Nanobody recognition of a bacterial glyoxalase

The target is a glyoxalase from an Oscillospiraceae bacterium, or possibly one domain of it. The site bound in the models is a stretch of helix and the loop that follows it, and the binder is a nanobody (VHH). All structures here are predicted, and every verdict on binding is computed from them rather than measured.

Target sequence: MRLKNILIVVKDIEKSRKFCHDLFGIDLVLDNDGNMILTEGLVLQDEKIWKSFLDKDIVPKSDSCELYFEEQDIESFVEKLERLYPTIEYVNHFMTHSWGQRVIRFYDLDGNLIEVGTPM

Starting nanobody: EVQLVESGGGLVQPGGSLRLSCAASGFTFSNHAMSWVRQAPGKGLEWVSYITAYTGITNYADSVKGRFTISRDNSKNTLYLQMNSLRAEDTASYYCARAKYTVYEYDVWGQGTLVTVSS

In silico complex, binder last:
């Protein structure tokens, strides 16, 4: 068995595709009309379609999982983030873990939790 | 409860200056981008300026560039708008607003403070 994809639910799939490209350099691999497979195994799923499959509401800011990205120049990343997506909501600005790693946490366009951290 | 409270409005002559303040409470102010939005009497809402949460990147509507300055003090949970070279067309209620993460929308608004520019 192999972990193949991580799926996140999004309201506007084209905006989320652009968001992932702009911030993380993640690109479209396959567009399945309401389901986009991106590089790195990330899948964007249209929320309306997903609600019909699950018969449940989607809960933004559940904080039950996160996408973690590694960035060498985290200060430049934060400057880019706020320039391109000025309304981004942080969970925390820079914090330094006791082991020396620097991280930030914020929500994407749909309330999915993202962490960006320096290499360990 | 989440609150934004504006102050500093009033009557001012053309060419004058005012400084608006917005006190935030009930949320982590430093985690949010903030905006000023205004509404002239009988008109729709007009976005004035925003400032980003951490780096303090600012942007302004063309109608106010070079005259207005947005700033924030995260240690005091306060947003500011310095308004210089005021004109009659700047007469409006000015609102402090917290940016929402999914579109350029605002989920928390203050009550507004009236600025009147008149001779």
């Amino acid at each position: 068995m192999r972990l193949k994809n991580i799926l996140i639910v999004v309201k506007d799939i084209e905006k989320s595709r652009k968001f992932c490209h702009d911030l993380f350099g993640i690109d479209l691999v396959l567009d399945n009309d309401g389901n986009m497979i991106l590089t790195e195994g990330l899948v964007l799923q249209d929320e309306k379609i997903w609600k019909s499959f699950l018969d449940k509401d989607i809960v933004p800011k559940s904080d039950s999982c996160e996408l973690y990205f590694e960035e060498q120049d985290i200060e430049s990343f934060v400057e880019k983030l706020e320039r391109l997506y000025p309304t981004i909501e942080y969970v925390n600005h820079f914090m330094t873990h006791s082991w020396g790693q620097r991280v930030i946490r914020f929500y994407d366009l749909d309330g999915n939790l993202i962490e960006v951290g320096t290499p360990m | 409860e989440v609150q934004l409270v504006e102050s500093g409005g009033g009557l001012v002559q053309p060419g004058g200056s005012l400084r608006l303040s917005c006190a935030a409470s009930g949320f982590t102010f430093s985690n949010h981008a903030m905006s000023w939005v205004r509404q002239a009497p009988g008109k729709g809402l007009e976005w004035v300026s925003y400032i980003t949460a951490y780096t303090g990147i600012t942007n302004y509507a063309d109608s106010v560039k070079g005259r207005f300055t947005i700033s924030r003090d995260n240690s005091k949970n306060t947003l500011y708008l310095q308004m210089n070279s005021l004109r009659a067309e700047d007469t409006a209620s000015y609102y402090c607003a917290r940016a929402k993460y999914t579109v350029y929308e605002y989920d928390v608004w203050g009550q507004g403070t009236l600025v009147t520019v008149s001779s």

Residues are numbered sequentially along each chain, not by an antibody scheme. The target's helix presents V78, E82 and R83, and its loop runs from P86 to F94. In the nanobody's first binding loop, CDR1, N31 hydrogen-bonds to the backbone of target Y90 and V91. In CDR2, T52, Y54 and T55 all hydrogen-bond to target E82, while CDR3 reaches target T87 and L109. Each design is made from the parent sequence, meaning the best so far, and compared with it. All mutations are in the nanobody.

Y50M+T55P, in CDR2, is a far poorer predicted binder than the starting sequence. In the parent, Y50 rests on target P86, and T55 hydrogen-bonds to target E82 through both backbone and side chain. The mutant cannot be placed reliably on the target. Proline has neither an amide hydrogen nor a hydroxyl to offer a carboxylate, which is a plausible cause, although the two mutations are not separated here.

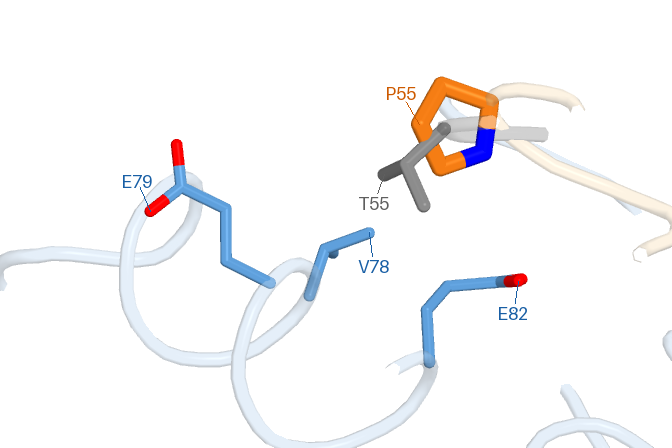
T55P beside target V78, E79 and E82, with the old side chain in gray, the new one in orange and target residues in blue. Only one of the repeated predictions is pictured each time, with dashes for its possible hydrogen bonds; only those that persist from model to model count as bonds in the text.

Y50L is predicted to strengthen binding, and this design becomes the parent sequence. Leucine lies against target P86, as tyrosine did. A compact aliphatic group may fit beside the proline ring more easily, but the contacts alone do not explain the gain.

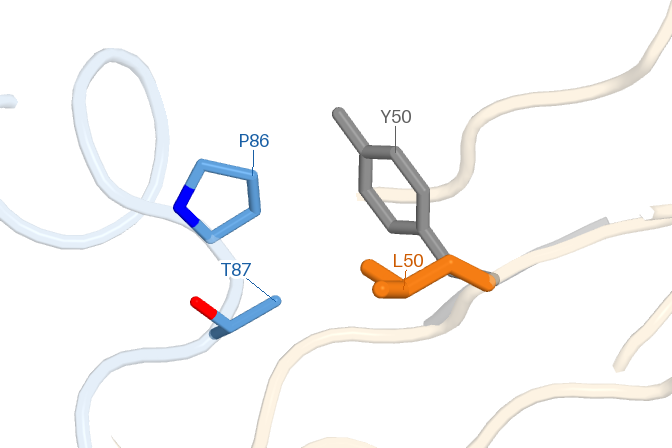
Y50L with target P86 and T87.

T52A+K100R is expected to reduce affinity and is not kept. Alanine still touches target E82, but gives up threonine's hydrogen bond to it and the contact with target P86. In CDR3, lysine and arginine alike only graze target T87. The contacts therefore suggest that the cost arises at position 52, without proving it.

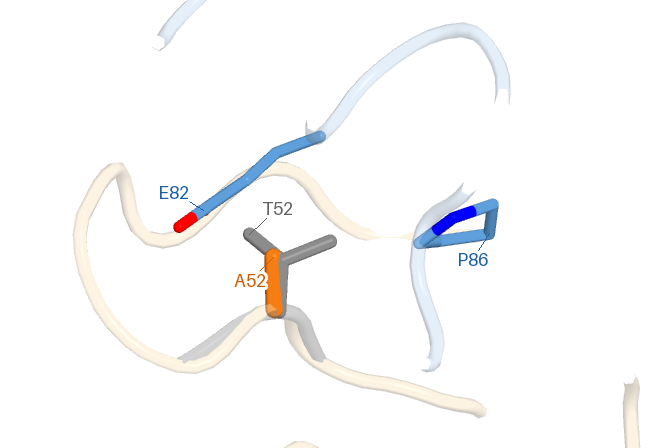
T52A with target E82 and P86.

L50Y+T52K is computed to be strongly unfavorable. The parent holds target P86 with both residues and E82 with T52, whereas the mutant yields no dependable complex. Since L50Y merely restores the starting residue, lysine appears responsible for the loss of a defined binding mode. Its charge complements target E82, but its long side chain probably cannot fit where threonine sits.

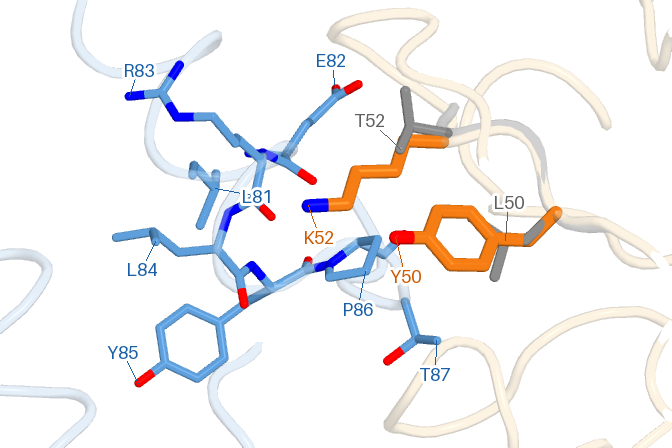
L50Y+T52K, overlaid on the parent's pose, with target residues L81 through T87.

With L50M+T52Y, the nanobody is expected to be a much weaker binder. No credible arrangement replaces the parent's contacts with target E82 and P86. An aromatic ring at position 52 may crowd the junction of helix and loop, and would carry its hydroxyl well beyond threonine's, though methionine could share the blame.

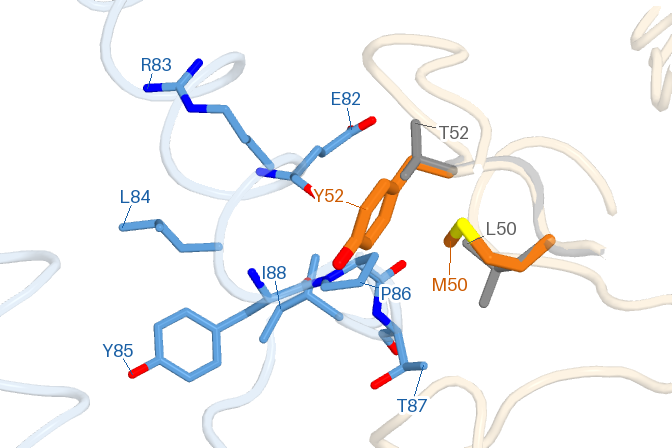
L50M+T52Y, overlaid on the parent's pose, with target residues E82 through I88.

A53R is predicted to weaken binding greatly. The methyl group of A53, in CDR2, sits against target Y90, and with arginine there the nanobody's placement becomes uncertain. This single mutation suggests a snug space with little room for a long, charged side chain.

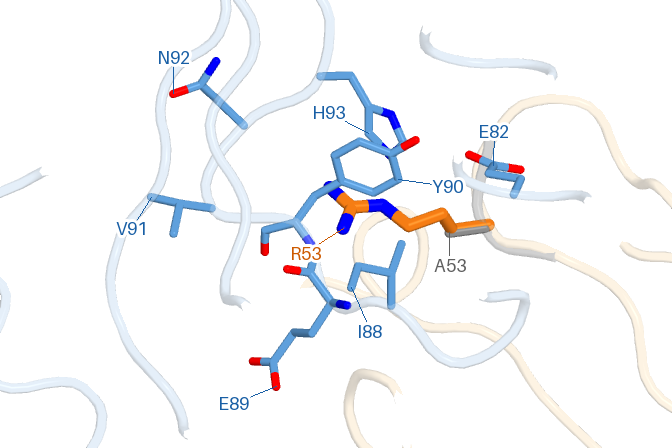
A53R, overlaid on the parent's pose, with target E82 and I88 through H93.

L50Y+T52S is a much poorer predicted binder, so the Y50L design remains the parent. The contacts with target E82 and P86 give way to an unreliable model. This design differs from the starting sequence only by T52S, which keeps the hydroxyl and removes a methyl group. That methyl may help both to cover target P86 and to orient the hydroxyl toward E82.

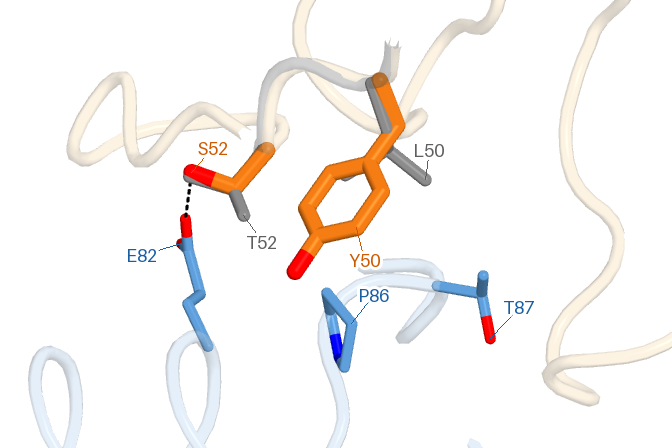
L50Y+T52S with target E82, P86 and T87.

The CDR2 pair Y54S+N59E is computed to be unfavorable. Serine preserves the backbone hydrogen bond to target E82 and the contact with Y90, but no longer reaches target H93 or F94. Position 59 loses its faint contact with target P86, while nanobody N31 gains a hydrogen bond to target H93. Reduced cover of the aromatic patch may explain the result, as may an added negative charge near an acidic site.

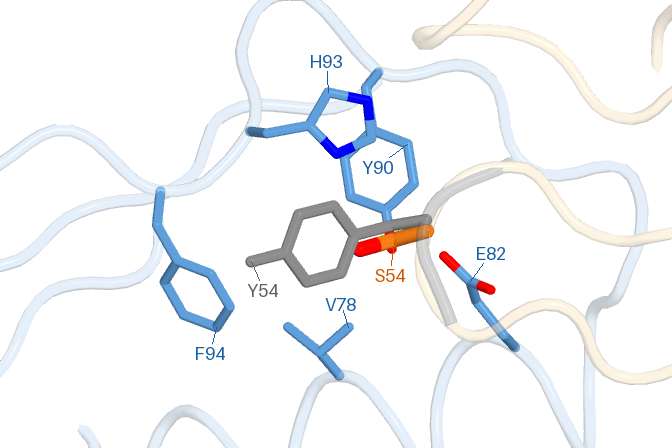
Y54S with target V78, E82, Y90, H93 and F94.

G56K leaves predicted binding essentially unchanged and is not carried forward. Glycine and lysine both make only marginal contact with target E82. Although its CDR2 neighbors are closely engaged, this side chain probably points toward solvent.

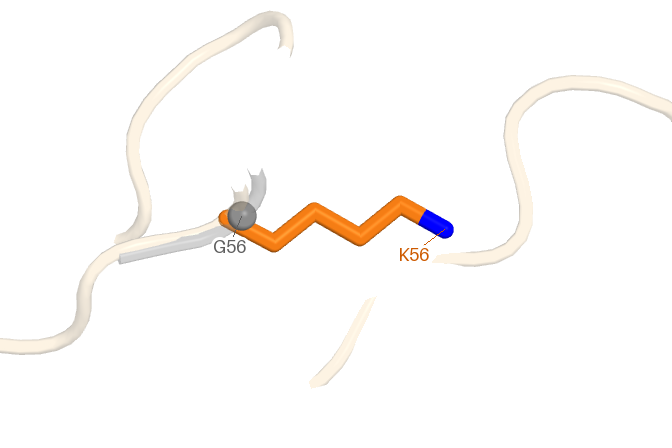
G56K, with no target residue near enough to be drawn.

T52G+Y54L is expected to reduce affinity sharply. In the parent, these residues both hydrogen-bond to target E82 and between them cover target P86, Y90, H93 and F94. The mutant has no well-defined binding mode. Removal of the threonine side chain is a likely cause, given the earlier designs, and leucine cannot be judged separately.

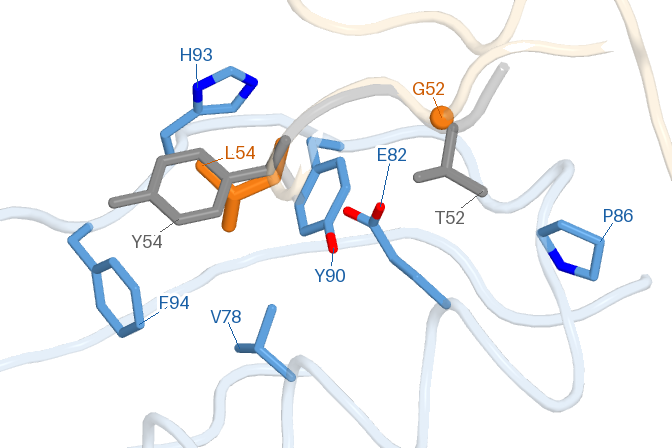
T52G+Y54L with target V78, E82, P86, Y90, H93 and F94.

S30K+Y54V is a better predicted binder, and both mutations join Y50L in the parent sequence. In CDR1, K30 retains the backbone hydrogen bond to target H93 and now also lies against that residue. V54 keeps its backbone bond to target E82 and its contacts with Y90 and H93, exchanging target F94 for V78. Nanobody T55 also meets target V78, while T102 loses a backbone hydrogen bond to target T87. Closer nonpolar packing may outweigh that loss, but neither mutation can be credited alone.

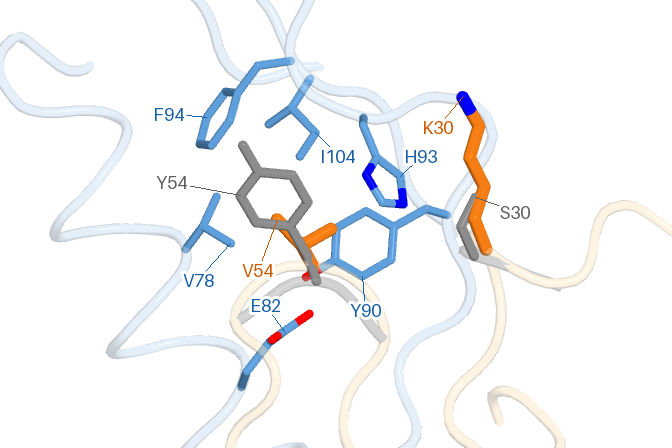
S30K+Y54V with target V78, E82, Y90, H93, F94 and I104.

T102D, in CDR3, is expected to enhance affinity and is adopted. Threonine only brushes target T87 and L109, and aspartate brushes L109 alone. Such peripheral contacts do not account for the improvement.

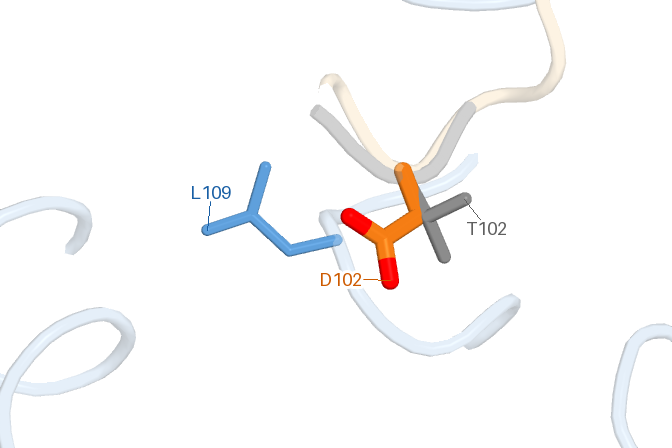
T102D with target L109.

K100G+Y101S is computed to be favorable, giving a new parent sequence. Position 100 stays at the fringe of target T87. The ring of Y101 had spread over target K61, E89, L109, D110 and G111, and serine gives up these contacts while forming a backbone hydrogen bond to target T87. Smaller residues may let CDR3 settle against the target loop, though their separate contributions are unknown. A broader contact surface is evidently not always preferred.

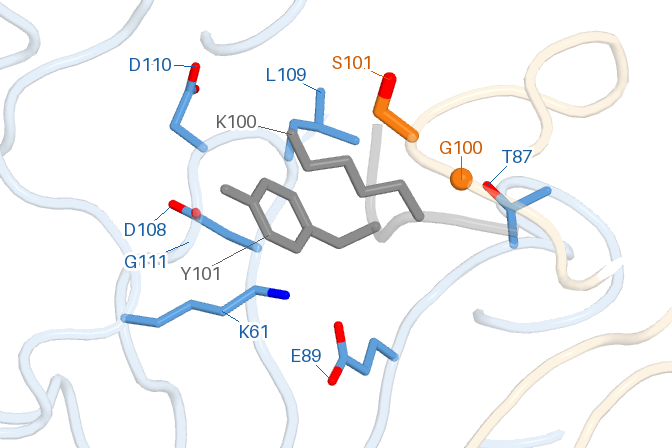
K100G+Y101S with target K61, T87, E89 and D108 through G111.

The V54Y+I57S design is expected to be a weaker binder. In the current parent, V54 touches target V78, Y90, H93 and F94, and tyrosine keeps these partners along with the backbone bond to E82. Serine, however, loses the packing of I57 against target E82 and R83, and nanobody T55 parts from target V78. The missing isoleucine is a reasonable explanation, but the larger ring at position 54 may also shift CDR2.

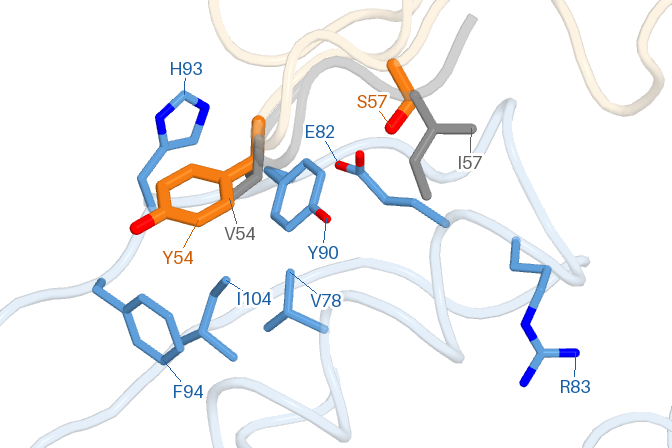
V54Y+I57S with target V78, E82, R83, Y90, H93 and F94.

L50N+I57W is predicted to weaken binding substantially. L50 now only skims target P86 and T87, and asparagine skims P86 alone. Tryptophan keeps isoleucine's contact with target R83 but not with E82. Nanobody N31 trades its hydrogen bond to the backbone of target V91 for one to H93, and nanobody A33 comes against target T87. These distant changes suggest that added bulk at 57, polarity at 50, or both displace the interface.

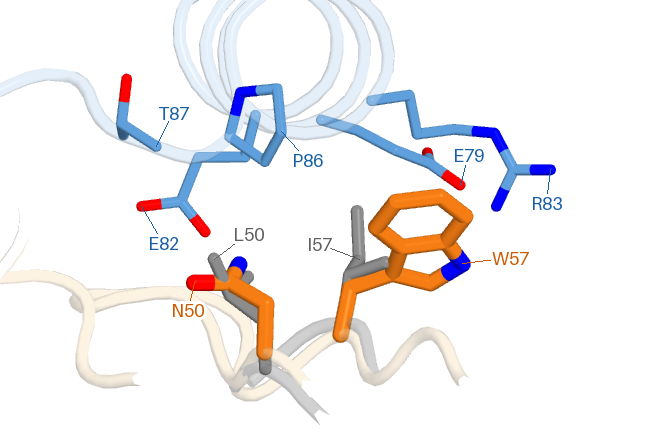
L50N+I57W with target E79, E82, R83, P86 and T87.

L50M on its own gives a poorer predicted binder. Methionine makes fuller contact with target P86 than leucine does, so lost packing there is not the explanation, and its flexibility may instead carry a cost. The complex remains defined, which hints that T55P and T52Y drove the larger losses in the earlier methionine designs, although those had different parents.

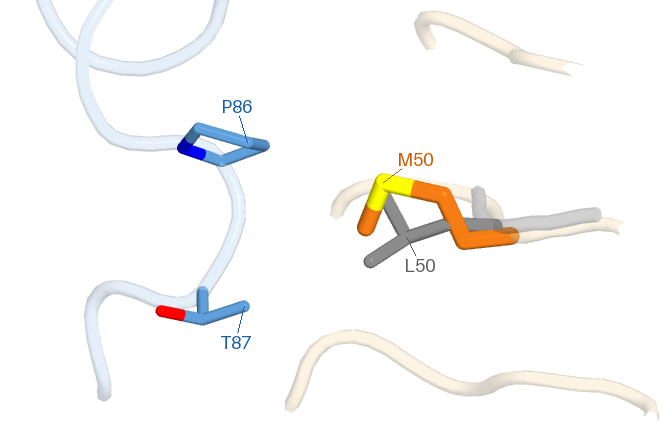
L50M with target P86 and T87.

N31D+T52E is computed to be highly unfavorable. The parent's hydrogen bonds from N31 to target Y90 and V91, and from T52 to target E82, cannot be traced in the mutant, whose placement is unreliable. Aspartate lacks asparagine's side-chain donor, and glutamate would face the like charge of target E82. Either change could be damaging.

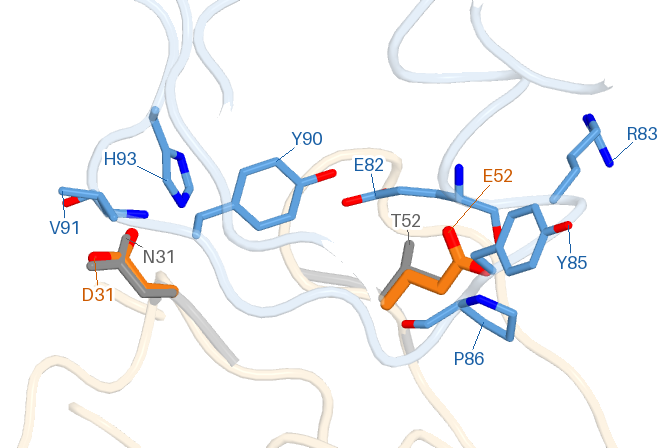
N31D+T52E, overlaid on the parent's pose, with target E82, R83, Y85, P86, Y90, V91 and H93.

The best design overall is S30K+Y50L+Y54V+K100G+Y101S+T102D. It is a far better predicted binder than the starting nanobody, and its interface is modelled with confidence.

Final sequence: EVQLVESGGGLVQPGGSLRLSCAASGFTFKNHAMSWVRQAPGKGLEWVSLITAVTGITNYADSVKGRFTISRDNSKNTLYLQMNSLRAEDTASYYCARAGSDVYEYDVWGQGTLVTVSS

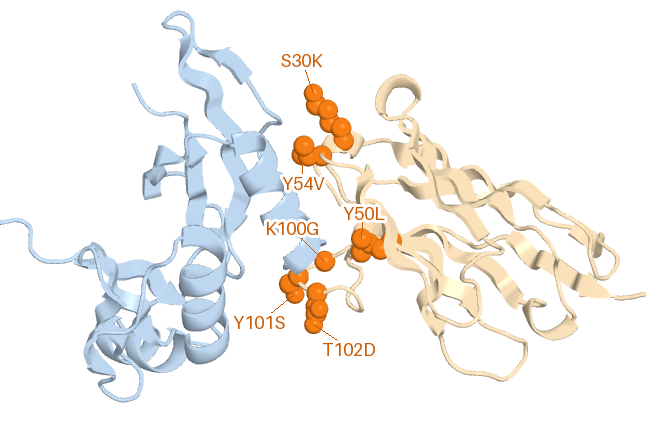
The whole final complex, with the target in pale blue, the nanobody in pale orange and side chains that differ from the start as orange spheres.

The predictions favor a binder that surrounds target E82 with neutral hydrogen-bond donors, here the threonines at 52 and 55 and the backbone at 54 and 55. Every design that replaces T52 fares worse. A second anchor lies along the target loop, where nanobody N31 bonds to the backbone of Y90 and V91, flanked by H32 on target E89 and K30 on target H93.

Around these anchors, the favored side chains are modest in size and nonpolar: leucine at 50 near target P86, alanine at 53 on target Y90, valine at 54 between target V78 and the aromatic patch, and isoleucine at 57 across target E82 and R83. In CDR3, the models prefer the small pair G100 and S101 together with D102, with A99, S101 and V103 engaging target T87. They argue against bulk or charge at 52 and 53 and, less certainly because the mutations came in pairs, against proline at 55, aspartate at 31, and serine or tryptophan at 57.